Substitutions in a nanobody against a RelE/ParE family toxin

The target was a type II toxin-antitoxin system RelE/ParE family toxin from Bacteroidota.

Target sequence: MYKVVMLISAKHDIREAALWYNLQKKELGKKFALKVRQKINLIRKNPYSYTTRYDEVKTAVLDVFPFMIHYKVDEFDKLITIYAVLHTSHNPDMPKQRG

Starting nanobody, numbered sequentially rather than by an antibody scheme: QVQLVETGGGLVQAGGSLRLSCVASGGLGSVDAAGWFRQAPGKERDFVAGIFLKTGRTYYQDSVKGRFTISRDNAKNTVYLQMNSLKPEDTAVYYCKALIEIDPEDLDFKEVWGRGTLVTVSS

The two are predicted to dock like this:
Amino acid sequence: MYKVVMLISAKHDIREAALWYNLQKKELGKKFALKVRQKINLIRKNPYSYTTRYDEVKTAVLDVFPFMIHYKVDEFDKLITIYAVLHTSHNPDMPKQRG
Amino acid sequence: QVQLVETGGGLVQAGGSLRLSCVASGGLGSVDAAGWFRQAPGKERDFVAGIFLKTGRTYYQDSVKGRFTISRDNAKNTVYLQMNSLKPEDTAVYYCKALIEIDPEDLDFKEVWGRGTLVTVSS
């Protein structure tokens, strides 16, 4: 099974998104973080099942949230590096607060 | 510790402008994000605008984008909402909200709300 390392930039991405979701509704940030962890576990189990975008960077879309995990696979070291967790669009839509 | 007080509400004619202020009596230094919400009679409290206090990044509901501006003055511990080109549908009680980090490892935040300030836009 591959080892996962998360860059500081990716940790920052997750915190910023969680803060945004918590501004909208209590506990949404924790739900977001859970979905990130769940997707990272799926990536770890099958790192080549997701789309390569450019320069060997692969992207995996989260469940529920419009975000993608950007990562690379080092097959020699059996290492997955998580580079970023970003909104799926160039102009991210602000999630509307649901009633 | 942090308490929020909104001011600047009132009656204004359609097309007019108003500036709301939200003073954080415990200081803005501990606040990670702030936002404005509004509640019209018989409706739920809706997001209007937000600001991340470390980066200055701002966000707006689509219906207010281009008309409303959120900002802050750290020296005065105040978050502002400048409301231009007001419409009768902007009539609501406006609330300030702050998020304060409790535990950075758990992404856990405390919510603090102000008591609200009434904005009435006459046609």
């Amino acid at each position: 099974m591959y080892k996962v390392v998360m860059l500081i930039s990716a940790k920052h991405d997750i915190r910023e998104a969680a803060l945004w979701y918590n501004l909208q509704k209590k506990e949404l940030g924790k739900k977001f973080a859970l979905k990130v962890r769940q997707k990272i576990n799926l990536i770890r189990k099958n790192p080549y099942s997701y789309t390569t975008r450019y320069d060997e960077v692969k992207t995996a879309v989260l469940d529920v949230f419009p975000f993608m995990i950007h990562y690379k696979v080092d097959e020699f070291d059996k290492l997955i590096t998580i580079y970023a967790v970003l909104h799926t669009s160039h102009n991210p839509d602000m999630p509307k607060q649901r009633g | 510790q942090v308490q929020l007080v909104e001011t600047g509400g009132g009656l204004v004619q359609a097309g007019g402008s108003l500036r709301l202020s939200c003073v954080a009596s415990g200081g803005l230094g501990s606040v990670d994000a702030a936002g404005w919400f509004r509640q019209a009679p018989g409706k739920e409290r809706d997001f209007v605008a937000g600001i991340f206090l470390k980066t200055g990044r701002t966000y707006y509901q689509d219906s207010v984008k281009g008309r409303f501006t959120i900002s802050r003055d750290n020296a005065k511990n105040t978050v502002y909402l400048q409301m231009n080109s007001l419409k009768p549908e902007d009539t609501a009680v406006y609330y300030c909200k702050a998020l304060i980090e409790i535990d950075p490892e758990d992404l856990d935040f405390k919510e603090v709300w102000g008591r609200g300030t009434l904005v009435t836009v006459s046609s």

All structures and shifts in binding described here were computed, and none was checked by experiment.

The first mutant, F52L with L107Y, was predicted to strengthen binding and became the current lead. In CDR3, Y107 kept the leucine's contacts with target R15, A18 and A33 and also reached I14, plausibly because the ring covered more surface. In CDR2, L52 gave up target L19 and W20 but stayed against E16, which gained a hydrogen bond from binder T55. Neither substitution was tested alone.

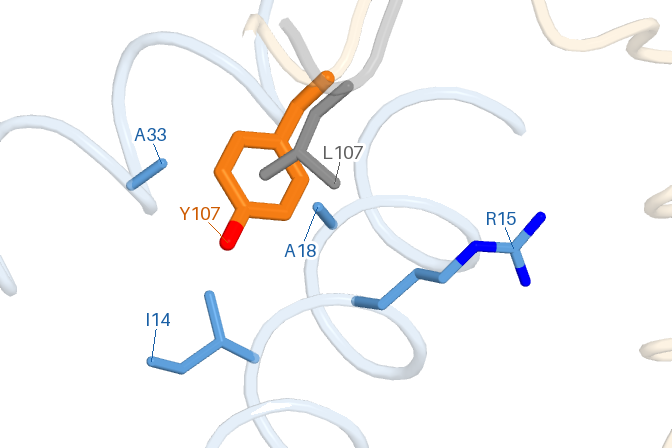
L107Y, with the old side chain gray, the new one orange and target I14, R15, A18 and A33 blue. These views use one predicted model apiece and draw its polar contacts as dashes; the text counts only contacts that most of the models share.

Combining L52F, D103P, E105R and Y107G weakened predicted binding sharply. F52 recovered target L19 and W20, and P103 made no lasting contact. Glycine, however, traded the tyrosine's packing for a backbone hydrogen bond to target K30, while R105 put a positive charge near that lysine. Either could have hurt.

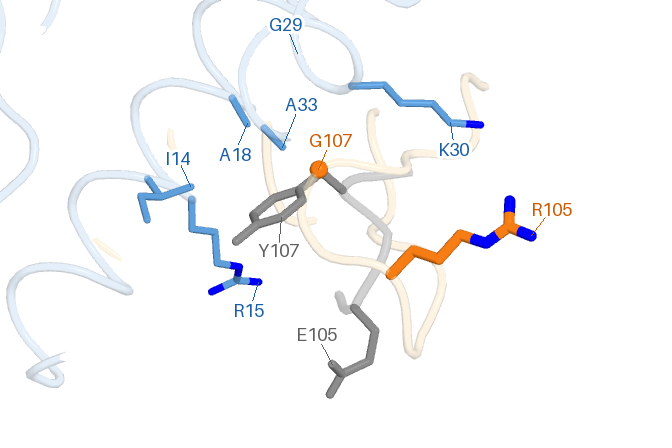
Y107G and E105R near target I14, R15, A18, K30 and A33.

G35A, K54L, K97R and F109L together were predicted to weaken binding. L54 removed a like charge near target R15, and A35 still only grazed target L23. But R97 lost the lysine's packing against target L23, and L109 lost target L19, which may have outweighed any electrostatic relief.

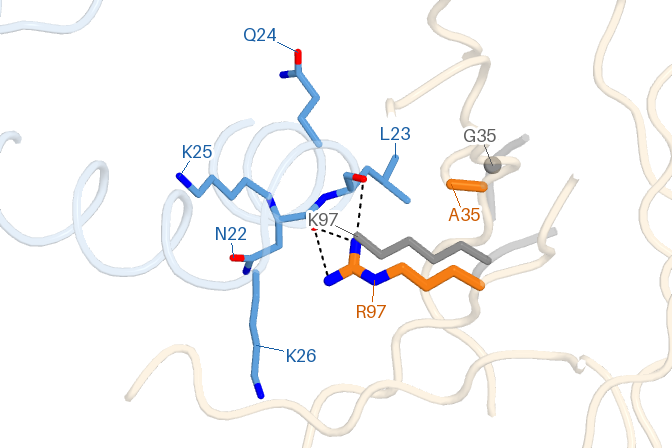
K97R and G35A beside target N22, L23 and Q24.

D32P with F109E strengthened modelled binding and was carried forward. In CDR1, proline gave up a salt bridge to target R15 but still rested on L19. In CDR3, glutamate also kept target L19 and hydrogen-bonded to N22, suggesting that a polar partner suited that amide better than a phenyl ring did. Binder Y107 gained a backbone hydrogen bond to the same asparagine.

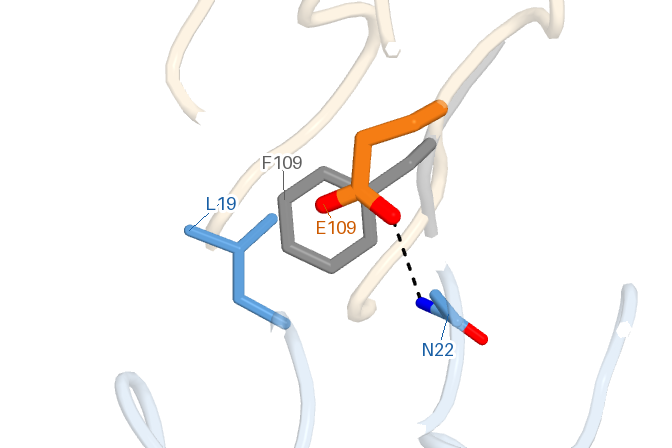
F109E beside target L19 and N22.

R57S plus E111D left predicted binding about the same, so the current lead stood. In CDR2, serine replaced a salt bridge to target E16 with a hydrogen bond, perhaps an adequate exchange. Either acid at binder position 111 only brushed the target.

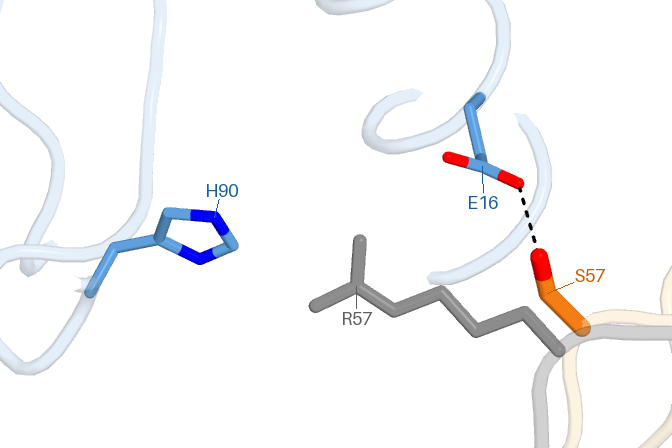
R57S with target E16 and H90.

Pairing Y107G with E111D was predicted to weaken binding. Glycine lost the whole patch of target I14, R15, A18 and A33, and binder D106 lost its salt bridge to target K30. Since E111D had just been tolerated, the missing ring was the likelier cause.

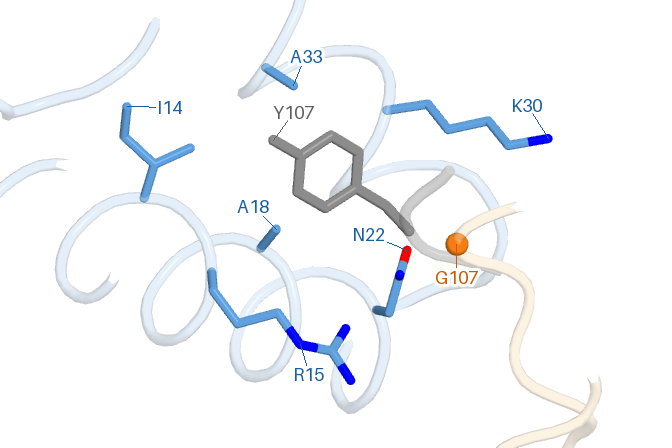
Y107G near target I14, R15, A18, K30 and A33.

With Y59P and K97R, computed binding weakened. In CDR2, P59 touched target L23 and Q24 as well as W20. R97 hydrogen-bonded to the target backbone but again lost its packing against L23, and the bridge from binder D106 to target K30 disappeared. The added contacts apparently did not compensate.

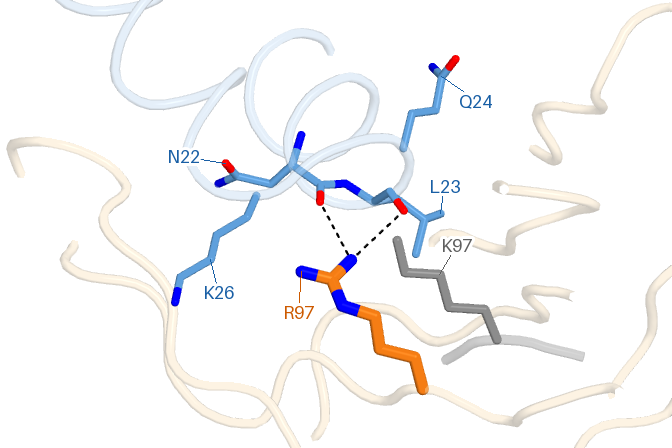
K97R beside target N22, L23, Q24 and K26.

A34V, I51F, L52I and D106N made little difference to predicted binding and were not kept. Binder positions 34 and 51 remained marginal to the interface. I52 picked up target L19, while neutral N106 lost the salt bridge to target K30, so gains and losses may have cancelled.

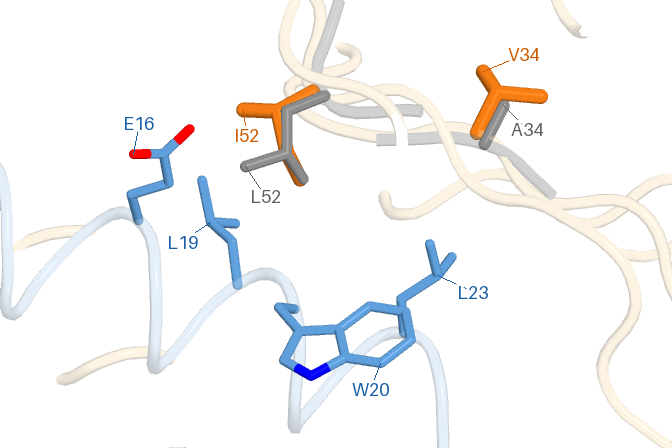
L52I and A34V near target E16, L19, W20 and L23.

The mutant with L52F, Y59H, L99K and E105G was predicted to weaken binding greatly. It could not be placed reliably on the target, so no new contacts explained the result. One suspect was the charge introduced at CDR3 position 99, where leucine had lain against target N22 and L23.

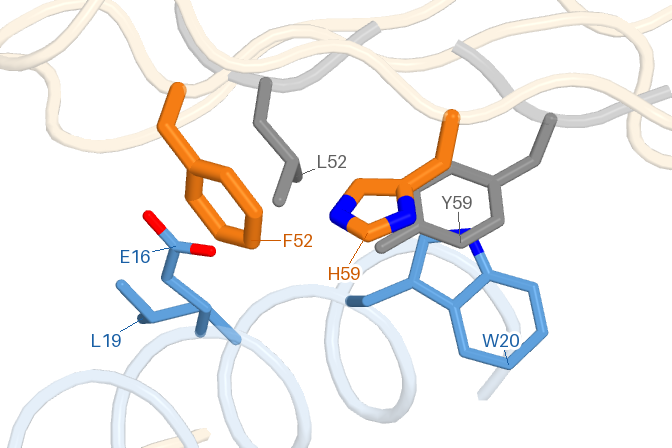
L52F and Y59H with target E16, L19 and W20.

A34S with Y59W left modelled binding essentially unchanged, and the current lead stayed. Tryptophan lay against target W20 as tyrosine had, and S34 hardly reached target L23. The larger ring found no additional partner.

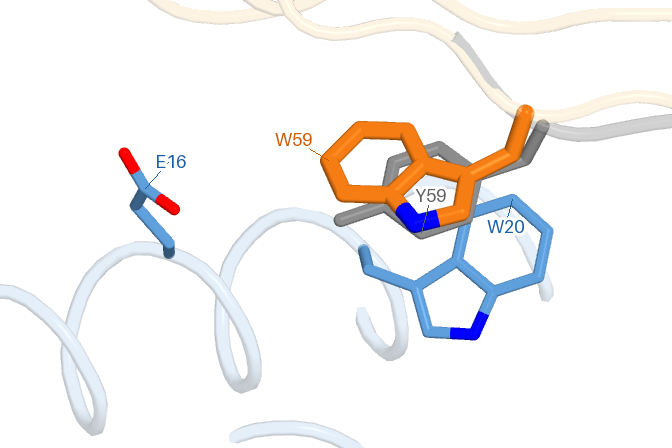
Y59W beside target E16 and W20.

P32A and E111D also produced no clear shift in predicted binding and were set aside. Alanine preserved the contact with target L19, suggesting that the proline ring was not essential, and D111 stayed peripheral.

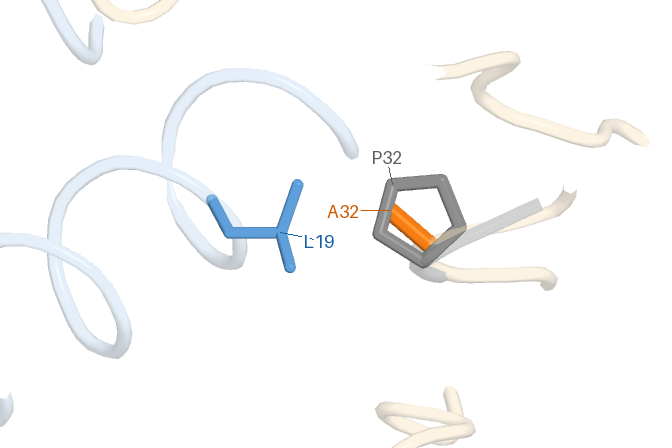
P32A beside target L19.

Y59R, D103P, E105R and D106E were predicted to strengthen binding, and this mutant became the current lead. R59 stayed against target W20, a reasonable partner because arginine can stack on aromatic rings. The three substituted CDR3 residues made no persistent target contact. Target K30 instead exchanged its salt bridge with binder D106 for one with D108 and gained a backbone hydrogen bond with binder Y107. The loop may have settled differently, though no single substitution could be credited.

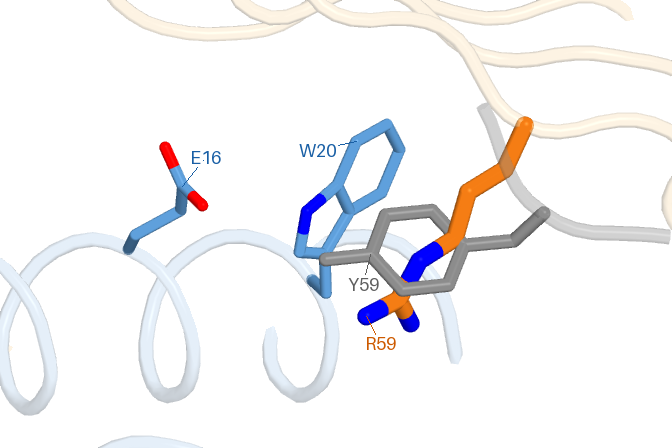
Y59R beside target E16 and W20.

T58S with L99W caused a large drop in predicted binding. S58 remained at the fringe of target W20, but W99 lost target L23. Binder Y107, E109 and E111 also lost polar contacts with target K30, R15 and K26, respectively, as though the bulky indole had displaced CDR3.

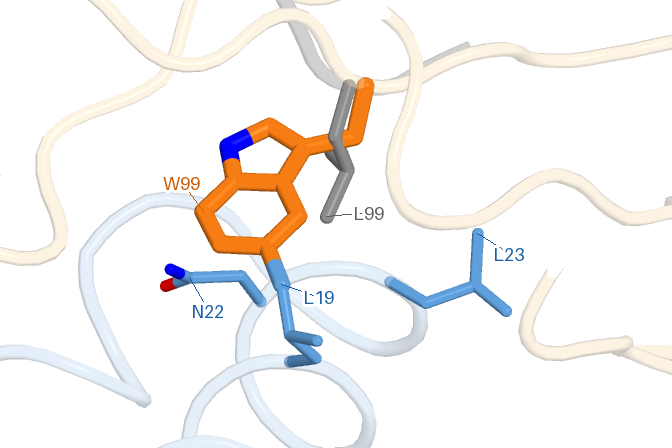
L99W beside target L19, N22 and L23.

G35Q plus D108Y was predicted to weaken binding severely. No dependable bound structure emerged, leaving the cause uncertain. Tyrosine could not have kept the aspartate's salt bridge to target K30, and glutamine may have crowded the space near target L23.

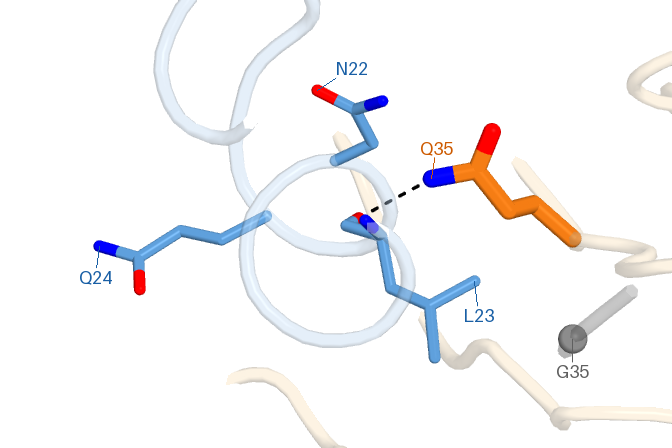
G35Q near target N22, L23 and Q24.

After Y107L and E109Q, modelled binding was weaker. Leucine retained only target A18 from the tyrosine's broad footprint. Q109 still hydrogen-bonded to target N22 but, being neutral, lost the salt bridge that E109 made to target R15 in the current lead. Binder E106 engaged that arginine, apparently without making up the difference.

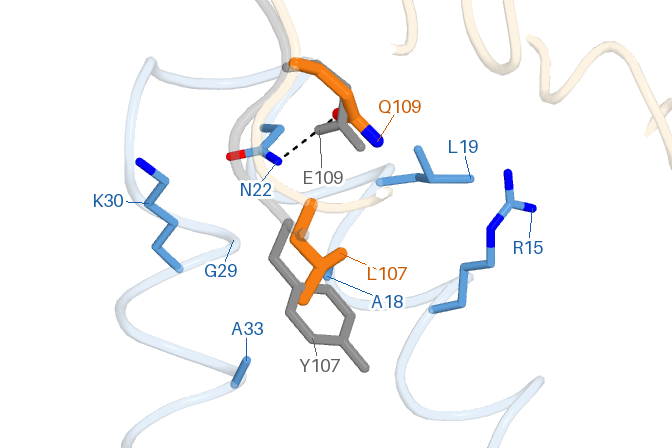
Y107L and E109Q near target R15, A18, N22, K30 and A33.

R59Y together with L99A weakened predicted binding drastically, and the mutant could not be positioned with any certainty. Tyrosine had served at position 59 in earlier leads, so suspicion fell mainly on alanine, probably too short to replace the leucine against target N22 and L23.

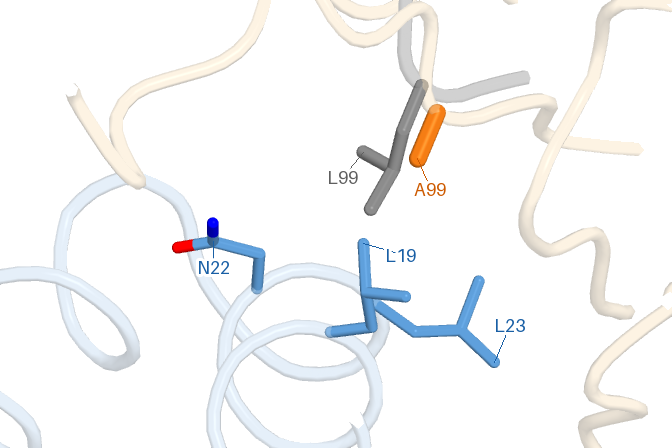
L99A with target L19, N22 and L23.

R59Y with E111D was predicted to weaken binding. Y59 still met target W20, but binder L52 no longer did. The shorter D111 lost the packing and backbone hydrogen bond that E111 had by now formed with target K26. That could explain why a previously tolerated substitution mattered here, although R59Y may also have contributed.

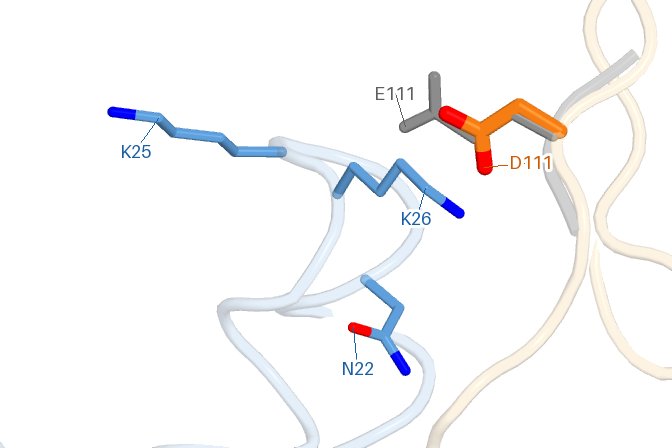
E111D beside target N22, K25 and K26.

G50F, I51F, T58Y and E109D made computed binding far weaker. D109 kept its bonds to target R15 and N22, and F50 added packing against target W20 and L23, while F51 and Y58 made no stable contact. Binder L52 lost target W20, and binder E111 lost its hydrogen bond to target K26. The new rings may have crowded CDR2, but the contacts did not fully explain so large a drop.

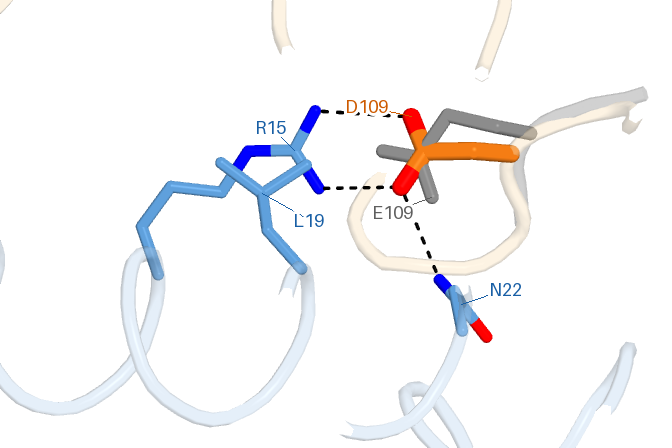
E109D beside target R15, L19 and N22.

The best design overall was the twelfth mutant, carrying D32P, F52L, Y59R, D103P, E105R, D106E, L107Y and F109E. It was predicted to bind far more strongly than the starting nanobody.

Final sequence: QVQLVETGGGLVQAGGSLRLSCVASGGLGSVPAAGWFRQAPGKERDFVAGILLKTGRTRYQDSVKGRFTISRDNAKNTVYLQMNSLKPEDTAVYYCKALIEIPPREYDEKEVWGRGTLVTVSS

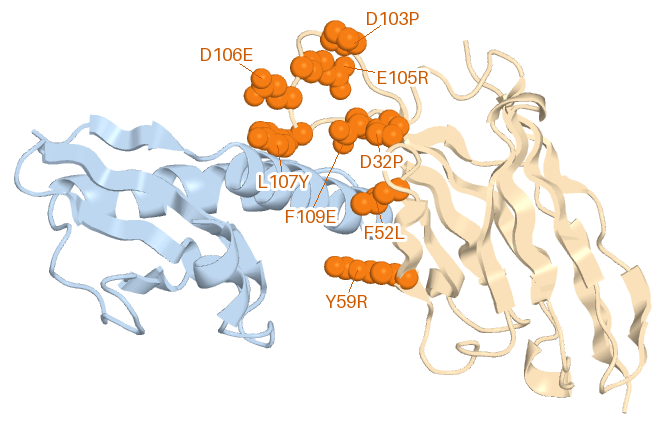
The final complex, with the target pale blue, the binder pale orange and side chains that differ from the start as orange spheres.

Against this target, the predictions favored an interface carried largely by CDR3. They preferred tyrosine at 107, spread across target I14, R15, A18, K30 and A33, and a medium-sized hydrophobic leucine at 99 against target N22 and L23, with lysine at 97 alongside. Acidic side chains complemented the target's basic ones: binder E101 and E109 paired with target R15, binder D108 paired with target K30, and binder E111 reached the backbone of target K26.

Outside CDR3, the favored design had a compact nonpolar residue at 32 on target L19, an aliphatic one at 52 across target E16, L19 and W20, and arginines at 57 and 59 against target E16 and W20, respectively. Each of these positions tolerated some variation.

Although substitutions were always tested in combination, the predictions argued against shrinking binder position 107, making 99 tiny, bulky or charged, and putting arginine at 97. More tentatively, they disfavored removing the charge at 108 or 109 and replacing the glycines at 35 or 50 with large side chains.